Q: A tyrosine stands out among the loops that form this site on the cysteine-rich CPCC domain-containing protein.

The target sequence, possibly a single domain, is: MNKSKKNIIIIDGSEFVHCPVCGTLTAVYDICDKCGWQNTGETNIDGGPNHMTLAEAKKAYAEGREIN

The starting minibinder, 79 residues long, is: SEEARARARRNAQINEIVEKRAGMMRRKARSEYVGSPRLERLRDEMLREIDAALAMPEPEEKSRTLFDILSRSRKAAAQ

Here is the predicted structure of the unmutated complex.
């Protein structure tokens, strides 16, 4: 059973998710068009391709600051 | 050691994401950066830069370089 992530949407064979920061539909592994979060699929790797944790990114976005 | 094993696991995770991101970037370039000589030059340059980035030895360096390529390409395409 695929219980961990049912938020992945398939469009033309490509995977999409709602950005965990701002909710915008974003291609998995792309940069979110609205907030700039680098999507890493279902796994968020703190300190990986993003320069901050998801928690830090949510705070920055809420405050109107740039992410990454 | 435990530190070395943790580092190897992190590197493997980064490399997997790097490969998937490179695939997405190539598809984006081939489908979106078309219709003019400027966009087609941008596409060709981006594809070359992706190949060069994937040849780098360090996973974190690959990741940073792909991010820079993607960011620059999106800005350049918008001009």
């Amino acid at each position: 059973m695929n219980k961990s992530k049912k938020n992945i949407i398939i469009i033309d064979g490509s995977e999409f998710v709602h950005c965990p920061v701002c909710g915008t539909l974003t291609a998995v592994y792309d940069i979110c068009d609205k907030c700039g979060w680098q999507n890493t699929g279902e796994t968020n790797i703190d300190g990986g391709p993003n320069h901050m944790t998801l928690a830090e990114a949510k705070k920055a976005y809420a405050e109107g600051r740039e992410i990454n | 050691s435990e530190e070395a094993r943790a580092r190897a696991r992190r590197n493997a995770q980064i490399n997997e994401i790097v490969e998937k991101r490179a695939g997405m970037m190539r598809r984006k370039a081939r489908s979106e950066y078309v219709g003019s000589p400027r966009l087609e030059r941008l596409r060709d340059e981006m594809l070359r830069e992706i190949d060069a980035a994937l040849a780098m030895p360090e996973p974190e360096e690959k990741s940073r370089t792909l991010f820079d390529i993607l960011s620059r390409s999106r800005k350049a395409a918008a001009q």

How are its variants judged?

A: Structures and outcomes alike come from computed predictions of the interface, not from binding measurements. Each candidate is compared with the current lead, initially the starting design, which has no reliable placement on the target.

Q: What does K20V, in the binder's first helix, do?

A: It is predicted to be harmful. A long, positive side chain becomes short and hydrophobic, but neither version docks convincingly, so no contact explains the decline.

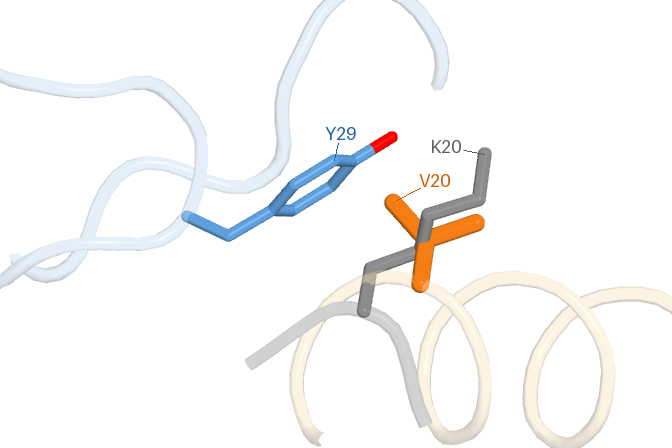
K20V near target Tyr29, with the old side chain gray, the new one orange and target residues blue. Here and below, any dashes link polar atoms that lie close in one sampled model; only those that persist from model to model count as bonds in the text.

Q: What about K20S together with L70Y and R74K in the third helix?

A: The modelled interaction gets weaker. The pose stays uncertain, and the effects of the three substitutions cannot be separated.

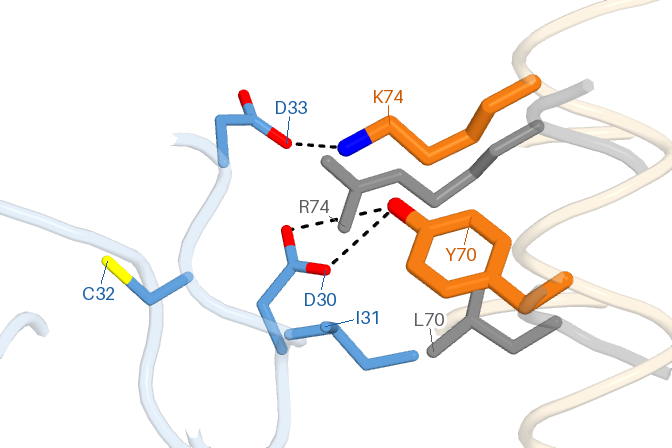
R74K and L70Y beside target Asp30, Ile31, Cys32 and Asp33.

Q: And R74D alone?

A: That is computed to be unfavorable. Turning a positive charge negative might suit the site's aspartates poorly, though without a dependable pose this is only an inference.

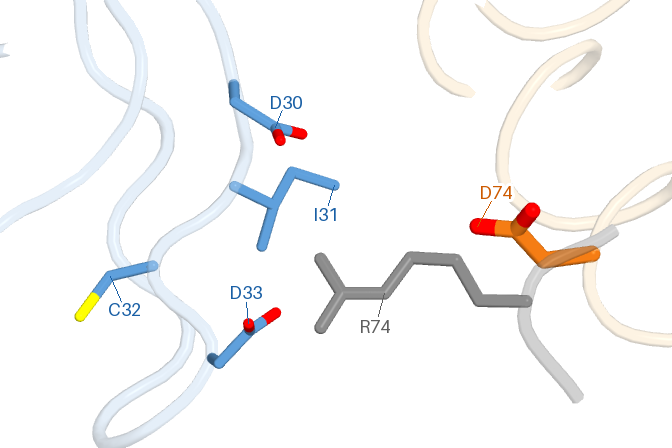
R74D with target Asp30, Ile31, Cys32 and Asp33.

Q: How does a candidate with R21P, F67D and R74Q fare?

A: It is expected to reduce affinity. Proline can disrupt the first helix, while the third loses an aromatic ring and a positive charge. Any of these could matter, and the placement remains unresolved.

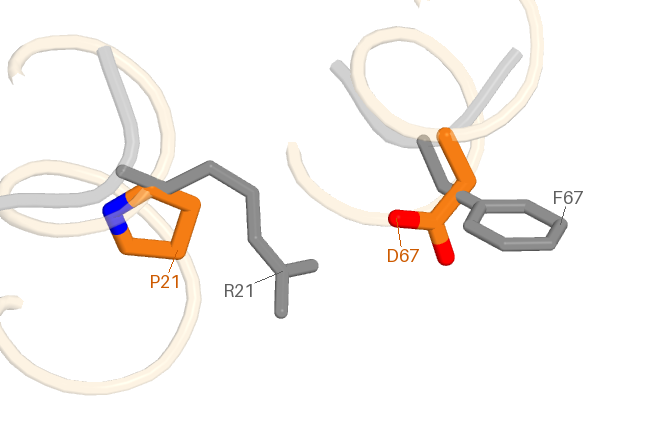
R21P and F67D, with the old binder laid onto the new pose and no target residue close enough to draw.

Q: What happens with K20W?

A: Tryptophan is predicted to be harmful, again with no settled pose to explain why. Neither a small nor a large hydrophobic side chain matches the binder's Lys20.

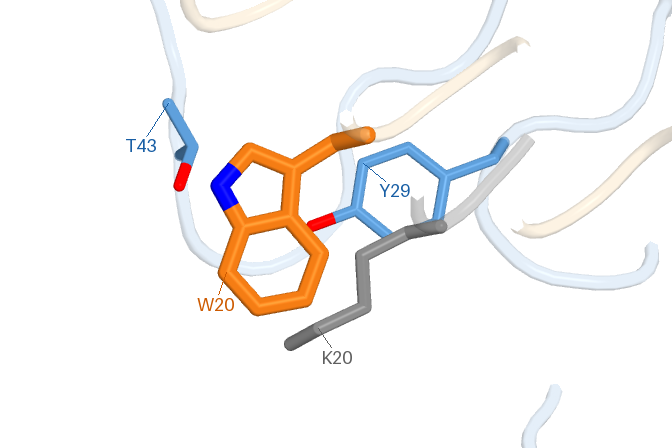
K20W with target Tyr29 and Thr43.

Q: And R10N, earlier in that helix?

A: It is predicted to be harmless, but brings no gain. Swapping arginine for a shorter, neutral amide leaves the docking uncertain, and the starting design remains the current lead.

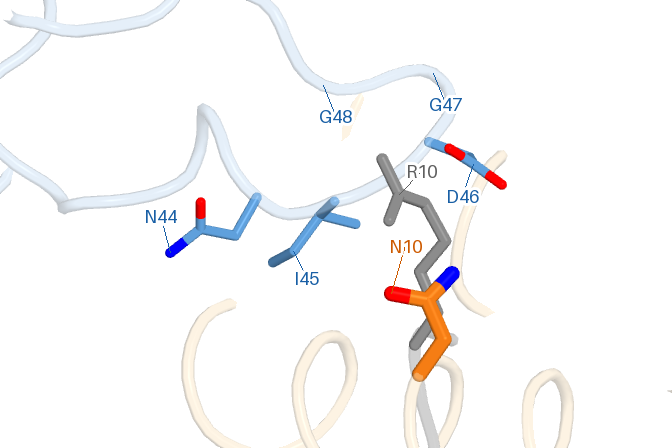
R10N beside the target stretch from Asn44 to Gly48.

Q: What does K62R do in the third helix?

A: The modelled interaction is about the same. The positive charge is preserved, and the new arginine makes no consistent contact with the target. It is not carried forward.

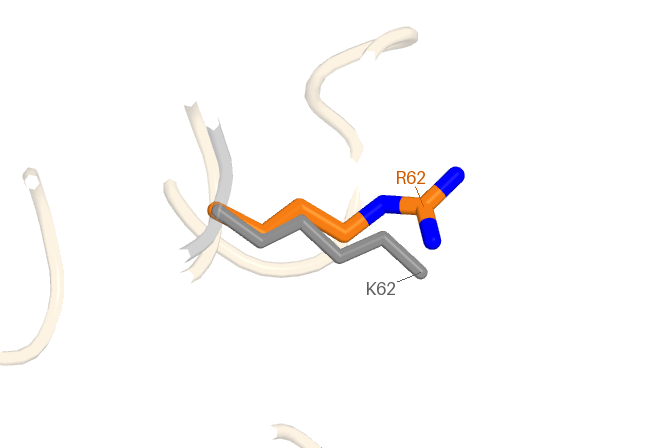
K62R, with no target residue near enough to draw.

Q: What about R74K by itself?

A: This is predicted to be helpful, and it becomes the current lead. A defined pose now appears, with binder Lys74 forming salt bridges to target Asp30 and Asp33 and a hydrogen bond to the backbone of Ile31. A positive amine plausibly suits this acidic loop. The earlier decline with K20S and L70Y alongside it shows how companions can mask a useful substitution.

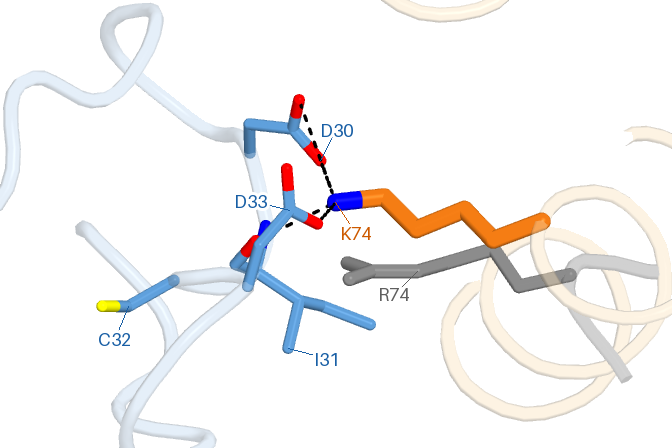
R74K with target Asp30, Ile31, Cys32 and Asp33.

Q: With Lys74 in place, what does M24R do?

A: It is expected to reduce affinity. Met24, in the binder's first helix, rests against target Tyr29 and Asp30, whereas with arginine the pose becomes unreliable. Methionine's flexible, nonpolar chain may fit beside the tyrosine ring better than a charged group, even with an aspartate nearby.

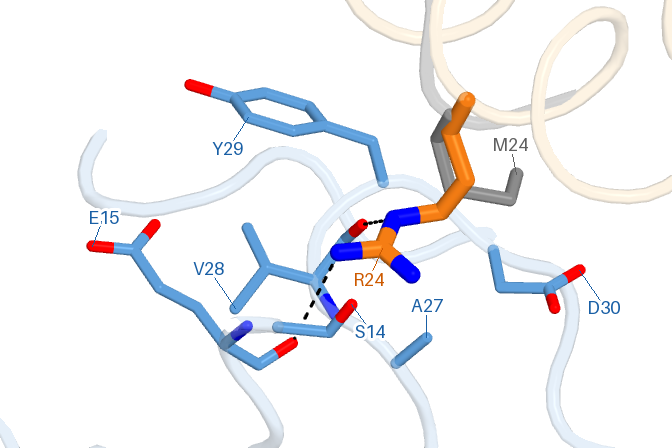
M24R with target residues including Val28, Tyr29 and Asp30.

Q: And F67H, L70H and K74L together?

A: The combination is computed to be unfavorable. In the current lead, Phe67 lies against target Ile31 and Gln38, Leu70 meets Asp30 and Ile31, and Lys74 supplies the salt bridges. The candidate has no dependable placement. Leucine cannot form those bridges, but neither histidine is tested alone, so the cause stays open.

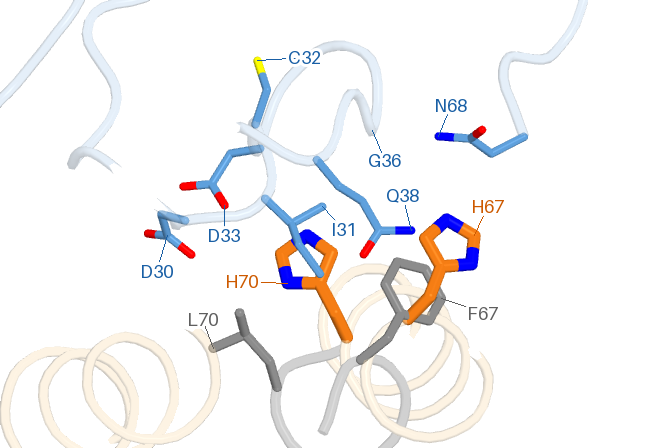
F67H and L70H with target residues including Asp30, Ile31, Asp33 and Gln38.

Q: How does F67S turn out?

A: The modelled interaction gets much stronger, and Ser67 joins Lys74 in the current lead. Phenylalanine's packing against target Ile31 and Gln38 gives way to a hydrogen bond with Gln38. The gain comes although binder Arg21 loses its hydrogen bond to the backbone of target Asn39. This suggests that a polar partner for Gln38 is worth more here than hydrophobic bulk.

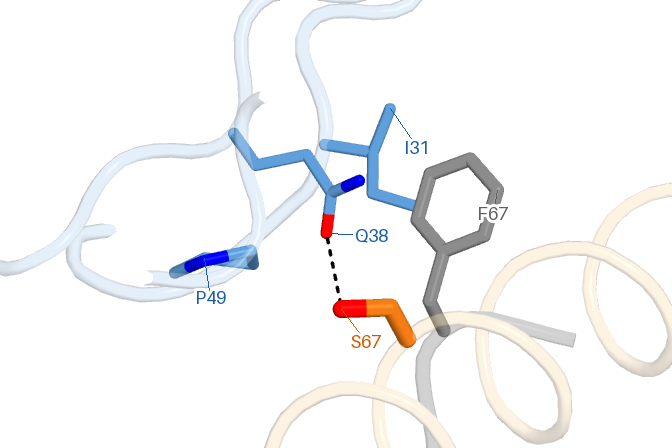
F67S with target Ile31, Gln38 and Pro49.

Q: What about S63Y, S67Y and L70T, all in the third helix?

A: They are expected to reduce affinity sharply. Beforehand, binder Ser63 only grazes target Gly48 and Pro49, Ser67 bonds to Gln38, and Leu70 sits against Asp30 and Ile31. Afterward, no clear pose remains. The large rings may crowd the loops, or threonine may cover less than leucine, but no single substitution can be blamed.

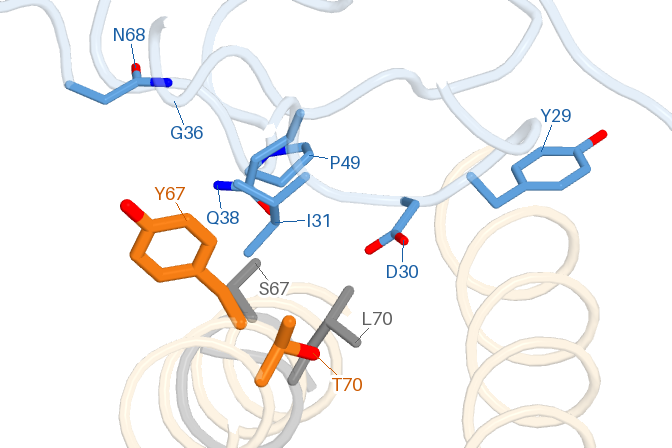
S67Y and L70T with target residues including Asp30, Ile31, Gln38 and Pro49.

Q: What if K74R restores the original arginine?

A: That is predicted to be harmful, so lysine stays. Binder Arg74 keeps the salt bridges to target Asp30 and Asp33 and the backbone hydrogen bond to Ile31, and even adds packing against Ile31. The contacts do not explain the decline.

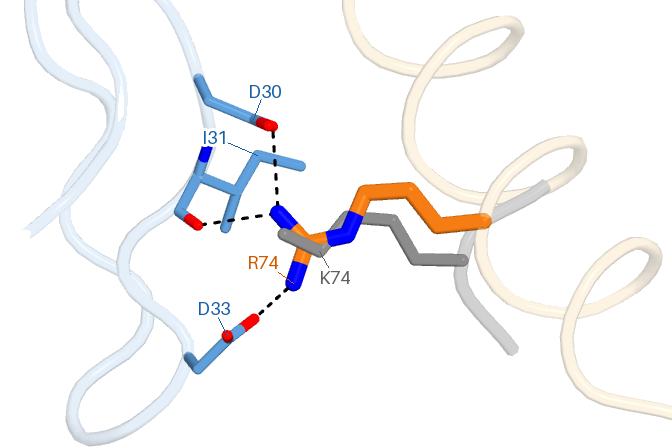
K74R with target Asp30, Ile31 and Asp33.

Q: And S67R?

A: The modelled interaction gets weaker. Arginine leans on target Ile31 and Gln38, as phenylalanine does, without serine's hydrogen bond. Elsewhere, binder Arg21 regains its bond to the backbone of target Asn39, while binder Lys28 loses a salt bridge with target Asp30. The lost polar contacts may outweigh the additions.

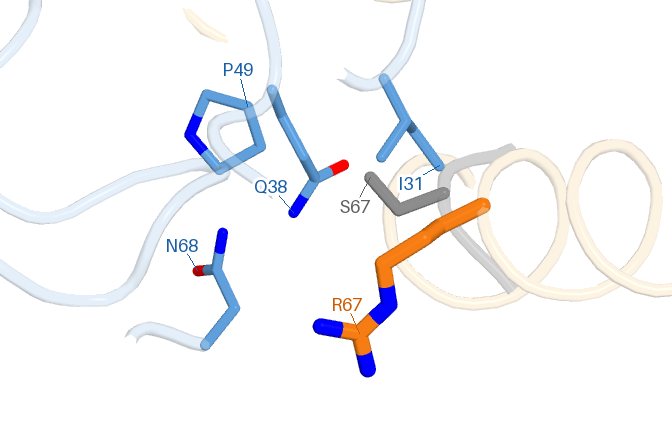
S67R with target Ile31, Gln38, Pro49 and Asn68.

Q: What comes of combining R21Q, S67H and K74R?

A: This candidate is expected to enhance affinity greatly, and it becomes the current lead. Binder His67 keeps a hydrogen bond to target Gln38 while also nestling against Ile31 and Pro49, so its ring offers both polarity and packing. Binder Arg21 gives up its packing against target Tyr29 and its hydrogen bonds to that residue's backbone and to Gln38, with Gln21 meeting Pro49 instead. Binder Arg74 retains lysine's contacts and adds packing against target Ile31.

The interface also spreads. Binder Glu60 reaches target Gly47, while binder Arg64 rests on target His51 and binder Asp68 hydrogen-bonds to it. Binder Leu70 loses touch with target Asp30. No substitution earns the credit alone, and since K74R by itself is computed to be unfavorable, it may either work differently here or be offset by the others.

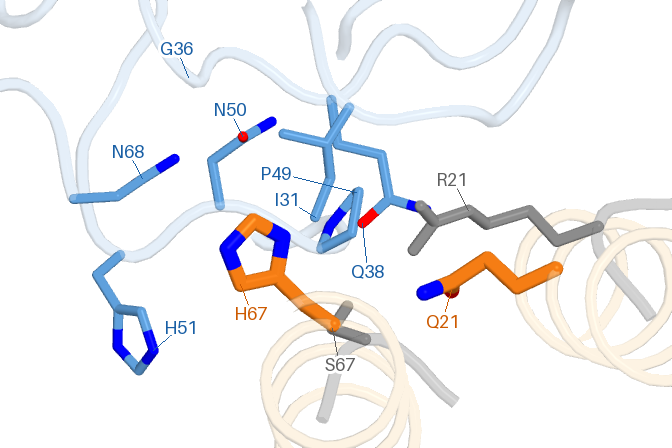
S67H and R21Q with target residues including Ile31, Gln38, Pro49 and His51.

Q: What does R10A do to this design?

A: It is predicted to be harmless, with no gain, and is not kept. Binder Arg10 hydrogen-bonds to the backbone of target Asp46, whereas alanine has no lasting contact. That bond apparently contributes little.

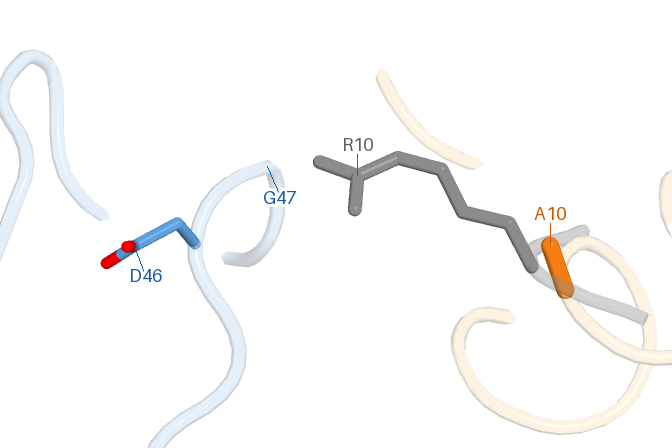
R10A with target Asp46 and Gly47.

Q: And R64N?

A: It is computed to be strongly unfavorable, so the binder keeps Arg64. Both side chains lie against target His51, so the contacts do not account for the drop. Arginine's reach, charge or broad, flat end may matter, but that is inference.

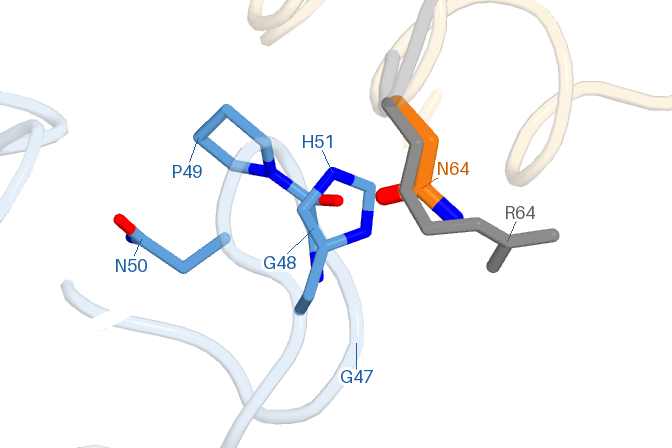
R64N beside the target stretch from Gly47 to His51.

Q: Which design is best overall?

A: The one produced by R21Q, S67H and K74R: SEEARARARRNAQINEIVEKQAGMMRRKARSEYVGSPRLERLRDEMLREIDAALAMPEPEEKSRTLHDILSRSRKAAAQ

Because position 74 returns to arginine, it differs from the start only by R21Q and F67H. Its modelled interaction is nevertheless far stronger, and its interface is confidently predicted.

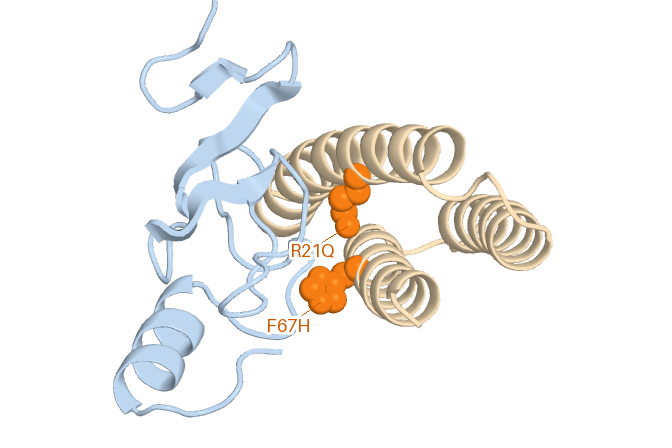
The final complex, with the target pale blue, the binder pale orange and side chains that differ from the start as orange spheres.

Q: So what does this target want from a binder?

A: The predictions favor two helices laid across its loops. On the binder's third helix, position 74 calls for a positive side chain facing target Asp30 and Asp33. Lysine does better in direct comparisons, although the best design carries arginine. Position 67 favors a hydrogen-bonding partner for target Gln38, either serine or, alongside Gln21 and Arg74, histidine. Arginine is strongly preferred to asparagine at position 64, against target His51, and binder Leu70 supplies nonpolar contact with target Ile31.

On the first helix, the predictions favor keeping Met24 and Lys20 beside target Tyr29, while Arg10 tolerates replacement. They disfavor arginine at binder position 24, valine or tryptophan at 20, an acid at 74, and bulk at 67 that makes no hydrogen bond to target Gln38.